A glutamine on a helix of the target, a bacterial anti-sigma factor antagonist, lies where two loops of a nanobody meet in the starting model. Acidic residues accompany it on the helix, and a neighboring strand supplies exposed backbone, a leucine and a pair of lysines. All structures and outcomes described here come from computation and have not been checked by experiment.

The target sequence, possibly one domain of the protein, is: MQNKNEVTLKKQGSVVIFNIQGDITSFSEPFLNQAYKEANDQGTEKILLNLEEGAYINSGGIAVLIQILAQTKKNNQQISITGLSEHFKKIFNMVGITKFADIHNDVESAIAVMSK

The starting nanobody is: QVQLVESGGGLVQAGDSLTLSCAASGRTFSIGAMGWFRQHPGKEREFVASIRWSDGSTYYADSVKGRFTISRDDVKNMVYLQMNSLKPEDTAVYYCAAKDEGFLGTNPKSYSYWGQGTQVTVSS

Here is the predicted structure of the unmutated complex.
Amino acid sequence: MQNKNEVTLKKQGSVVIFNIQGDITSFSEPFLNQAYKEANDQGTEKILLNLEEGAYINSGGIAVLIQILAQTKKNNQQISITGLSEHFKKIFNMVGITKFADIHNDVESAIAVMSK
Amino acid sequence: QVQLVESGGGLVQAGDSLTLSCAASGRTFSIGAMGWFRQHPGKEREFVASIRWSDGSTYYADSVKGRFTISRDDVKNMVYLQMNSLKPEDTAVYYCAAKDEGFLGTNPKSYSYWGQGTQVTVSS
């Protein structure tokens, strides 16, 4: 059985939160792309990727996230990420994702910053 | 709590129209969006249409665009699904759903309140 991601979208203020369950790999692409399309179709300007605590992210998953970041830049959308372990925060910084997306420890702190 | 009750299902022929209704009761002031999902035999629920309560904006599944119209009556706390040009593949149990914020999501897990379902059967 190929792994599936469960992605649910919820609006809190002006921020659309992507609640992403499951590991992030190359198999995540259709699920994350569908979620992005839904948000983009509804004129979303602020996106928060809320990753499941303890989820694993491999190089294919990083590539999928980079594709999403590229689309948000093209569409002038602010994007932030929560739910990363300390291990993956370090990896995301090393690969340069933090130049394009803010990293926060939790949803509430992310929302507070993004809503300003 | 919000309670949802669907009505208007039935047996129709391909090409016919049918209107489903969903009545909301209880703490209805908290509703941010309402929508319709459907479940084909042996399948998971799939999104059909939703409407934001604050401004009436709508979102539709590609499979029903142009044929189905969602609307609301915010005085009566009603949501309607006008289904035109019905096809046999539209045969399903139709569920009304609601959530307490306004993102018009397509994932059933983002909706907190559900009706009992109403059967729509479209014969060829």

Numbering is sequential along each chain, without an antibody scheme. The glutamine is target Gln42, which shares its helix with Glu38 and Asp41, while the strand runs from Glu6 to Lys11. The nanobody reaches the helix with CDR2 and spans helix and strand with CDR3. Every mutation is made in the nanobody and judged against the parent sequence, the best design up to that round.

Round 1 introduces Leu104Phe in CDR3, which is strongly disfavored by the calculation. Leu104 rests against target Gln42 and hydrogen-bonds to it through the backbone. Phenylalanine has the same backbone groups, yet the variant cannot be placed reliably on the target, suggesting that a rigid ring fits this part of the loop poorly.

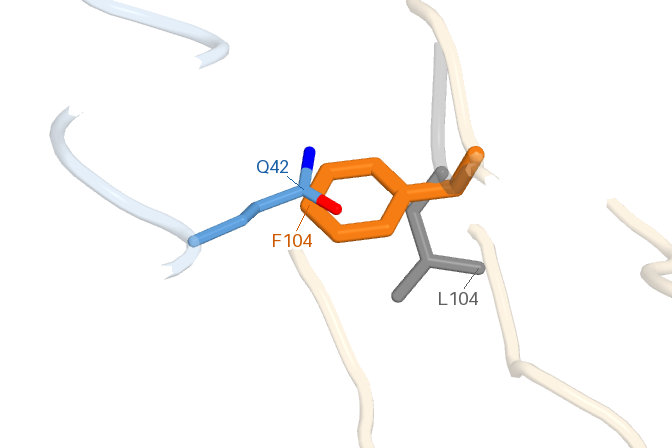
Leu104Phe is overlaid on the parent pose beside target Gln42, with the old side chain gray, the new one orange and the target blue. Dashes in these pictures mark polar contacts in a single prediction; the text goes by what most predictions agree on, which may be fewer bonds.

In round 2, Phe103Leu underperforms by a wide margin in silico. The Phe103 ring bridges strand and helix, touching target Leu9, Lys10, Val16, Glu38, Ala39 and Gln42. With leucine, no dependable binding mode emerges. Leucine is also hydrophobic, but probably lacks the breadth to cover both sides.

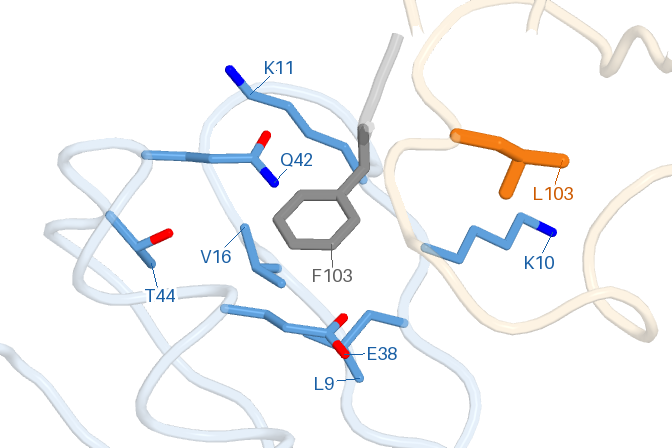
Phe103Leu is overlaid on the parent pose among target Leu9, Val16, Glu38 and Gln42.

Round 3 pairs Glu101Gln with Phe103Gly and is predicted to be highly deleterious. In the parent, Glu101 lies against target Lys10 and Lys11 and hydrogen-bonds to the Lys11 backbone. The variant, whose placement is uncertain, loses both a charge that complements these lysines and the entire ring at 103. The two effects cannot be separated.

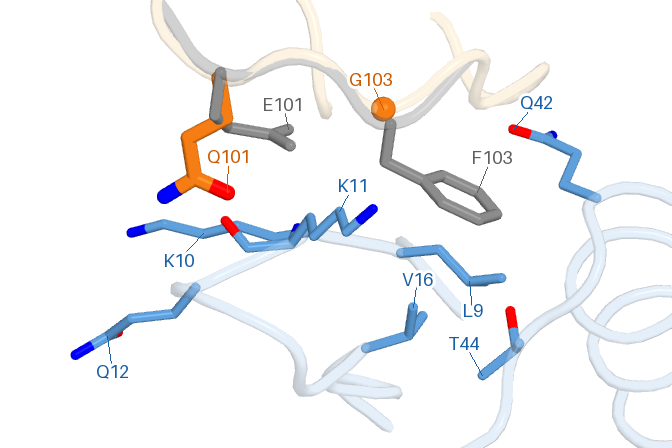
Glu101Gln and Phe103Gly are overlaid on the parent pose near target Leu9, Lys10, Lys11 and Gln42.

The combination of Phe103Val and Ser110Lys in round 4 is computed to be very unfavorable. Valine offers much less surface than the ring, while lysine puts a long, charged chain where Ser110 touches target Thr8. The model finds no convincing complex. Shrinking residue 103 could explain this, as in round 2, although the lysine may contribute.

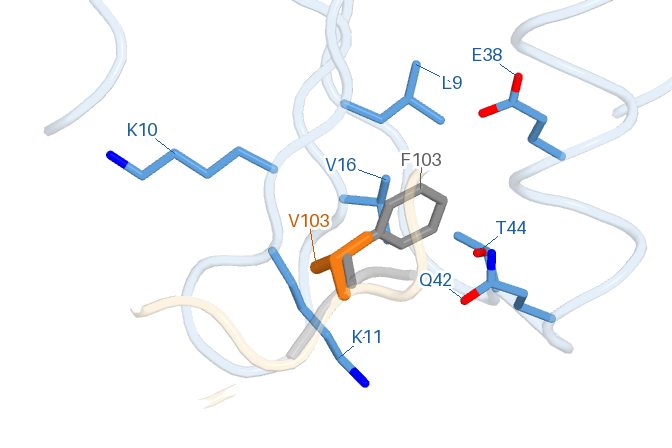
Phe103Val is overlaid on the parent pose near target Leu9, Val16, Glu38 and Gln42.

Round 5 makes Arg52Lys in CDR2, and the variant underperforms in silico. Arg52 hydrogen-bonds to target Gln42. Lysine loses that bond and sits near the positive charge of target Lys11, and Phe103 also loses contact with target Lys10. Keeping the charge thus seems to have traded a useful interaction for repulsion.

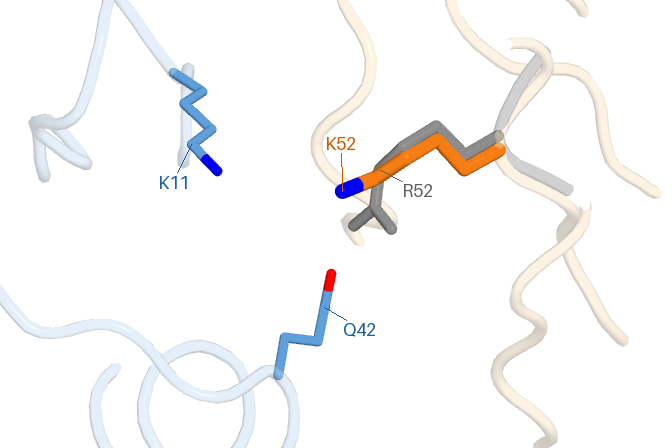
Arg52Lys is shown with target Lys11 and Gln42.

Asn107Asp, in round 6, is heavily disfavored by the calculation. Asn107 of CDR3 hydrogen-bonds to target Glu6 and the Val7 backbone while resting on Thr8. Aspartate has almost the same shape, but its side chain cannot donate hydrogen bonds and would face Glu6 with a like charge. This plausibly explains why the predicted pose becomes unreliable.

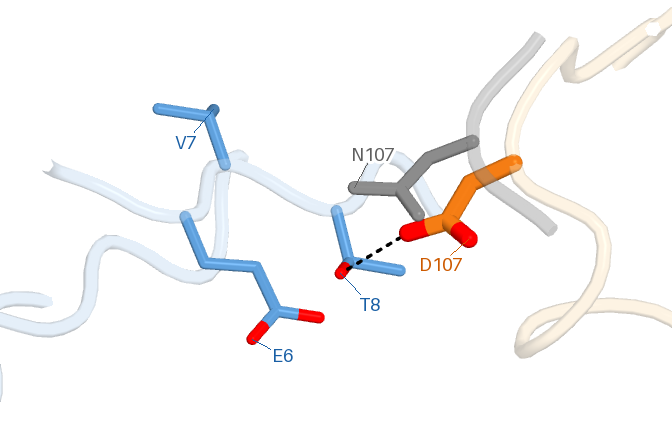
Asn107Asp is shown with target Glu6, Val7 and Thr8.

Round 7 combines Phe29Ser with Phe103Trp, and the pair outperforms the parent sequence in silico. Residue 29, in CDR1, has no persistent target contact in either form. Trp103 keeps the contacts with target Leu9, Val16, Glu38, Ala39 and Gln42, touches Lys11 in place of Lys10, and adds a hydrogen bond to Glu38. An indole suits such a mixed surface because it joins a broad nonpolar face to an NH donor.

Elsewhere, nanobody Tyr59 gains contact with target Gln42, and framework Asp62 forms a salt bridge with target Lys37. Arg52 loses its bond to Gln42, and Glu101 loses its Lys10 contact and its bond to the Lys11 backbone. The tryptophan is the likelier source of the gain, but neither mutation is tested alone. Both enter the new parent sequence.

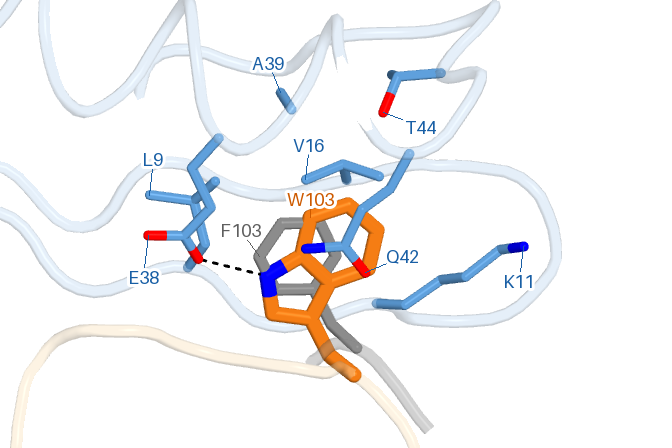
Phe103Trp is shown among target Leu9, Lys11, Val16, Glu38, Ala39 and Gln42.

In round 8, Tyr59Lys is predicted to be severely deleterious. Tyr59 of CDR2 lies against target Glu38, Asp41 and Gln42 and hydrogen-bonds to Asp41. A lysine might seem a good match for these acids, but it yields no well-defined complex. Complementary charge apparently cannot replace the ring and its hydroxyl.

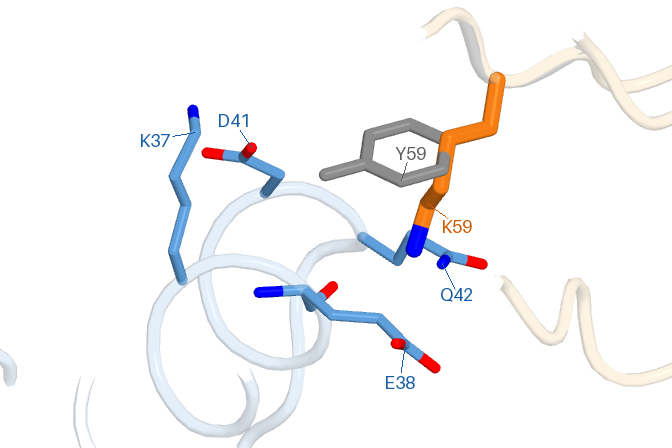
Tyr59Lys is overlaid on the parent pose beside target Lys37, Glu38, Asp41 and Gln42.

Tyr59Phe and Thr106Ala together, in round 9, underperform markedly in silico. Each removes a hydroxyl facing the acidic helix: Tyr59 bonds to target Asp41, while Thr106 of CDR3 touches Glu38 and bonds to it through both side chain and backbone. The variant's position is uncertain even with a ring retained at 59, and either loss could be responsible.

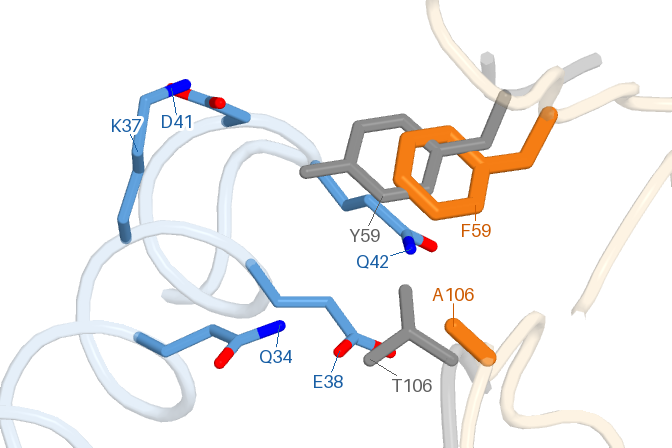
Tyr59Phe and Thr106Ala are shown with target Glu38, Asp41 and Gln42.

Round 10 joins Tyr59Ile to Leu104Phe, a pairing computed to be highly unfavorable. Isoleucine cannot reproduce the tyrosine's bond to target Asp41, and phenylalanine again replaces the leucine whose backbone bonds to Gln42. No trustworthy pose results. Since Leu104Phe was damaging alone in round 1, little can be inferred about isoleucine.

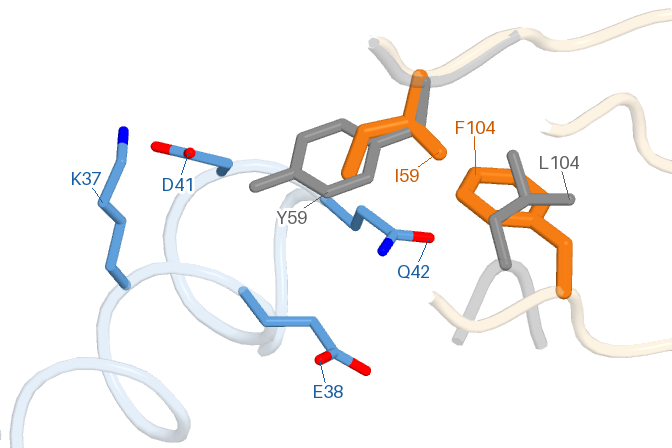
Tyr59Ile and Leu104Phe are overlaid on the parent pose near target Glu38, Asp41 and Gln42.

With Glu101Tyr and Asn107Leu, round 11 is strongly disfavored by the calculation. Glu101 now only grazes target Leu9, Lys10 and Lys11, whereas Asn107 still bonds to Glu6 and the Val7 backbone. Leucine's side chain can form neither bond, which may be why the model fails to settle on a complex, though the tyrosine's share is unknown.

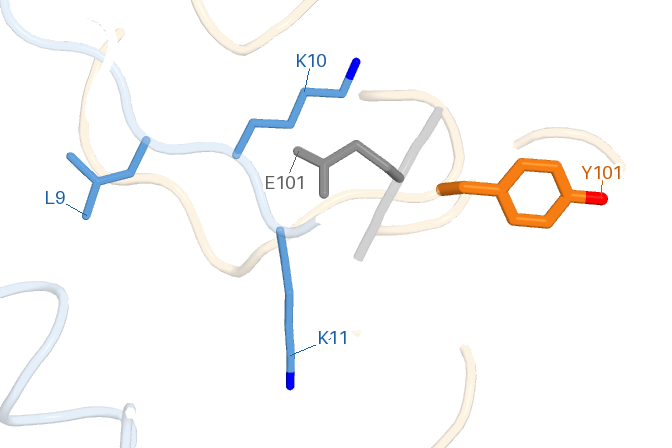
Glu101Tyr is overlaid on the parent pose beside target Leu9, Lys10 and Lys11.

Round 12 introduces Lys99Arg in CDR3, which is predicted to be beneficial. Lys99 makes only glancing contact with target Leu9. Arg99 hydrogen-bonds to the Leu9 backbone, and nanobody Glu101 regains its contact with target Lys10. The longer side chain, with its several donors, probably reaches a strand carbonyl that lysine engages poorly. Arg99 joins Ser29 and Trp103 in the parent sequence.

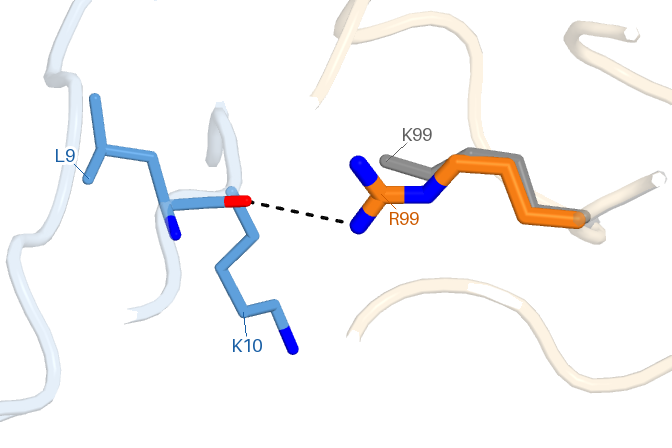
Lys99Arg is shown with target Leu9 and Lys10.

In round 13, Leu104Phe with Thr106Ser underperforms substantially in silico. Serine keeps a hydroxyl that could bond to target Glu38, but lacks threonine's methyl group. The complex is poorly defined, as in each earlier case with phenylalanine at the position that bonds to Gln42, so the effect of serine itself remains open.

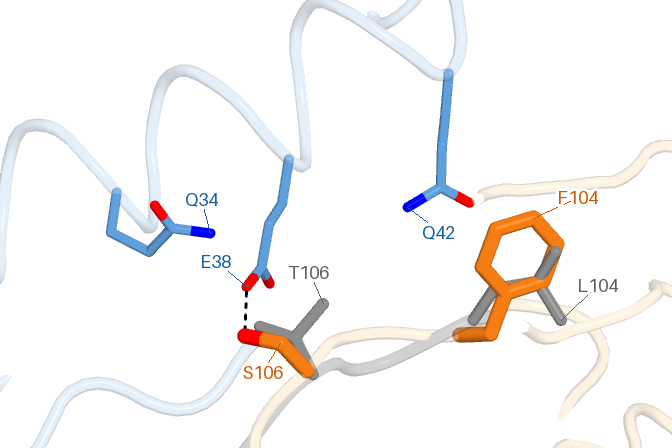
Leu104Phe and Thr106Ser are shown with target Gln34, Glu38 and Gln42.

The calculation sharply disfavors Asn107Pro, the mutation of round 14. Proline removes the amide that bonds to target Glu6 and the Val7 backbone, and it also constrains the loop. No reliable pose is found. Aspartate, leucine and proline all lack a side-chain donor, a plausible common cause.

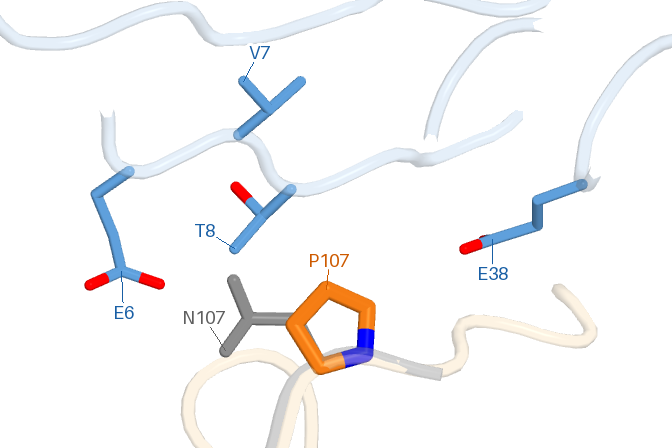
Asn107Pro is overlaid on the parent pose near target Glu6, Val7, Thr8 and Glu38.

Round 15 couples the reversion Arg99Lys with Leu104Asn and is computed to be very unfavorable. The reversion removes the arginine that bonds to the target Leu9 backbone, but the round 7 design held its pose with lysine there. This variant cannot be placed with confidence, which implicates Asn104. Although residue 104 bonds to target Gln42 through its backbone, its side chain may help shape the loop.

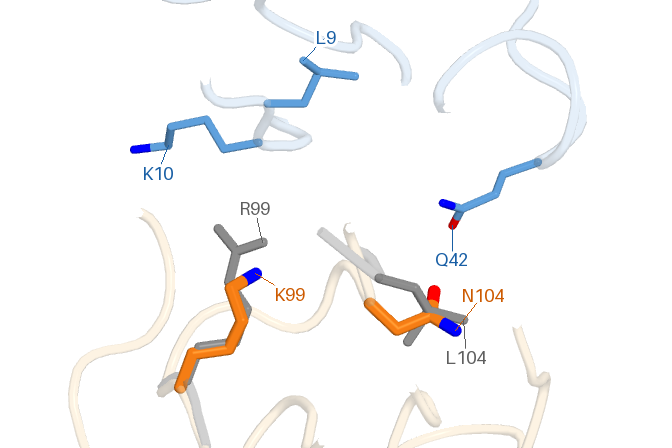
Arg99Lys and Leu104Asn are overlaid on the parent pose with target Leu9, Lys10 and Gln42.

For Tyr59Arg and Thr106Leu in round 16, the predicted effect is strongly deleterious. The pair replaces the tyrosine that bonds to target Asp41 and the threonine that bonds to Glu38, and no credible binding mode remains. As in round 8, a positive charge at 59 brings no evident benefit, although here the loss of the threonine hydroxyl confounds the comparison.

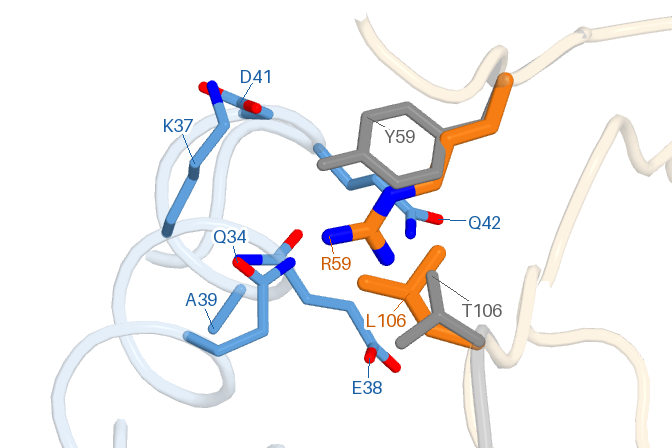
Tyr59Arg and Thr106Leu are overlaid on the parent pose near target Lys37, Glu38, Asp41 and Gln42.

Round 17 tests Asn107Tyr with Ser110Pro, and the variant greatly underperforms in silico. Ser110 only brushes target Thr8 and Leu9, but proline could distort the loop. Tyrosine can donate a hydrogen bond, though probably from too far out to reproduce the asparagine's bonds to Glu6 and Val7. Either change might account for the uncertain placement.

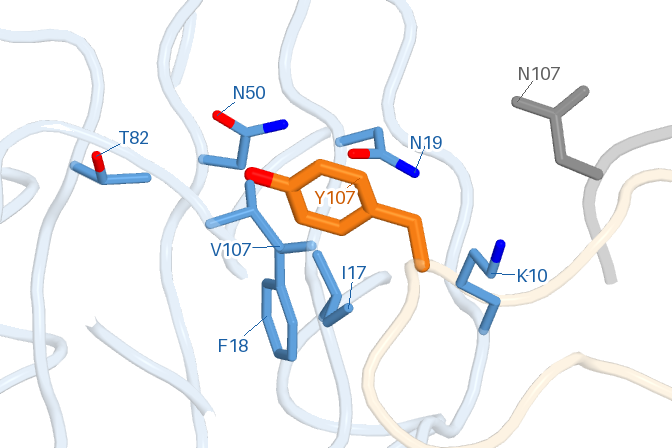
Asn107Tyr is overlaid on the parent pose, with target Lys10, Ile17, Phe18 and Asn19 among the residues drawn.

Leu104Ile, in round 18, is predicted to be highly deleterious. The parent's bond from this position to target Gln42 uses only the backbone, yet even an isomer of leucine leaves the pose unresolved. The contacts do not explain this. Together with phenylalanine and asparagine, the result suggests that the loop depends on leucine's particular shape.

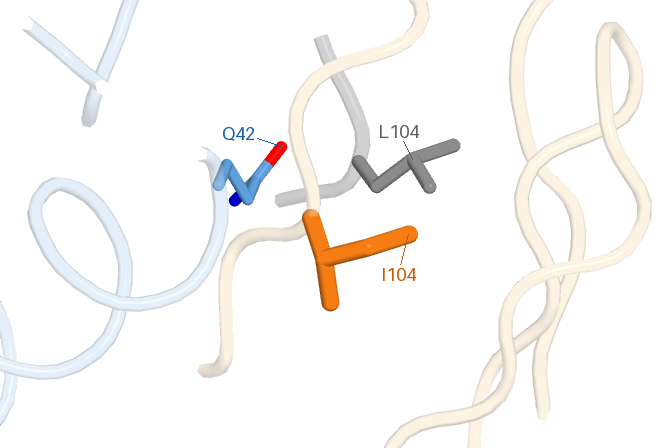
Leu104Ile is shown beside target Gln42.

Round 19 makes Lys109Arg in CDR3, which is predicted to be neutral. Lys109 touches target Glu6 in this parent, and arginine keeps that contact while adding a salt bridge. The extra interaction brings no clear gain, perhaps because water competes for both charges. The parent sequence keeps its lysine.

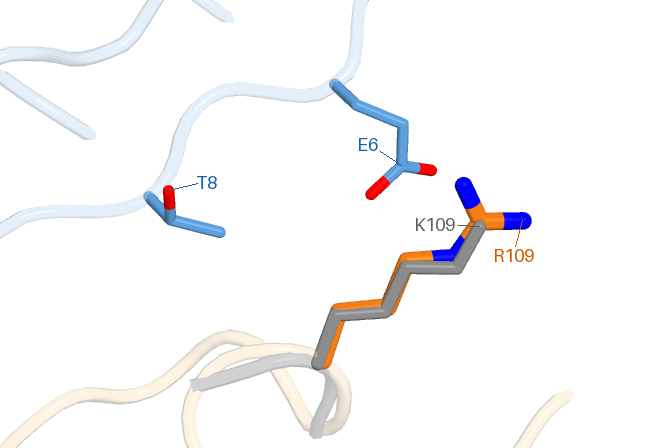
Lys109Arg is shown with target Glu6 and Thr8.

The best design overall is that of round 12, carrying Phe29Ser, Lys99Arg and Phe103Trp. It far outperforms the starting nanobody in silico, although its interface is predicted with only moderate confidence.

Its sequence is: QVQLVESGGGLVQAGDSLTLSCAASGRTSSIGAMGWFRQHPGKEREFVASIRWSDGSTYYADSVKGRFTISRDDVKNMVYLQMNSLKPEDTAVYYCAARDEGWLGTNPKSYSYWGQGTQVTVSS

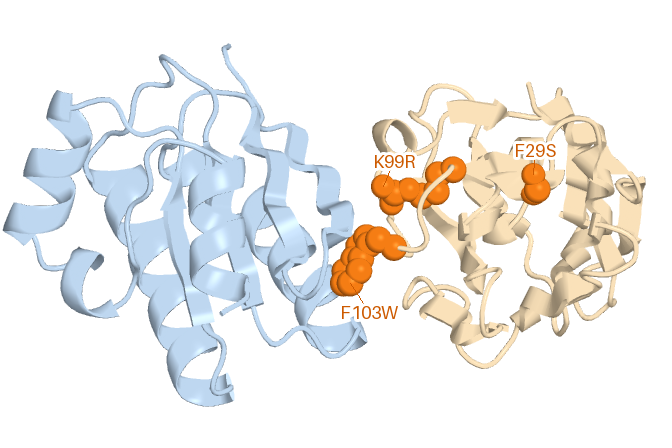
The final complex is shown with the target pale blue, the nanobody pale orange and the side chains that differ from the start as orange spheres.

For this target, the predictions favor a large aromatic residue at nanobody position 103, spanning target Leu9 and Val16 on the strands and Glu38, Ala39 and Gln42 on the helix. The best design uses tryptophan, which also bonds to Glu38. Along the strand, the models favor well-placed hydrogen-bond donors: Arg99 for the Leu9 backbone, and Asn107 for Glu6 and the Val7 backbone. On the helix, they support keeping Tyr59 opposite Asp41 and Thr106 opposite Glu38, though the threonine is never changed alone. Leucine is preferred at 104, where the backbone bonds to Gln42. Nanobody Asp62 and Glu101 complement target Lys37 and Lys10, and either lysine or arginine serves at 109, beside Glu6.

The predictions argue against smaller side chains at 103, even conservative replacements at 104, an acid or a proline at 107, and a lysine at 52, close to target Lys11. They also discourage trading Tyr59 for a positive charge. Across this site, shape and hydrogen-bond geometry appear to be better guides than charge complementarity alone.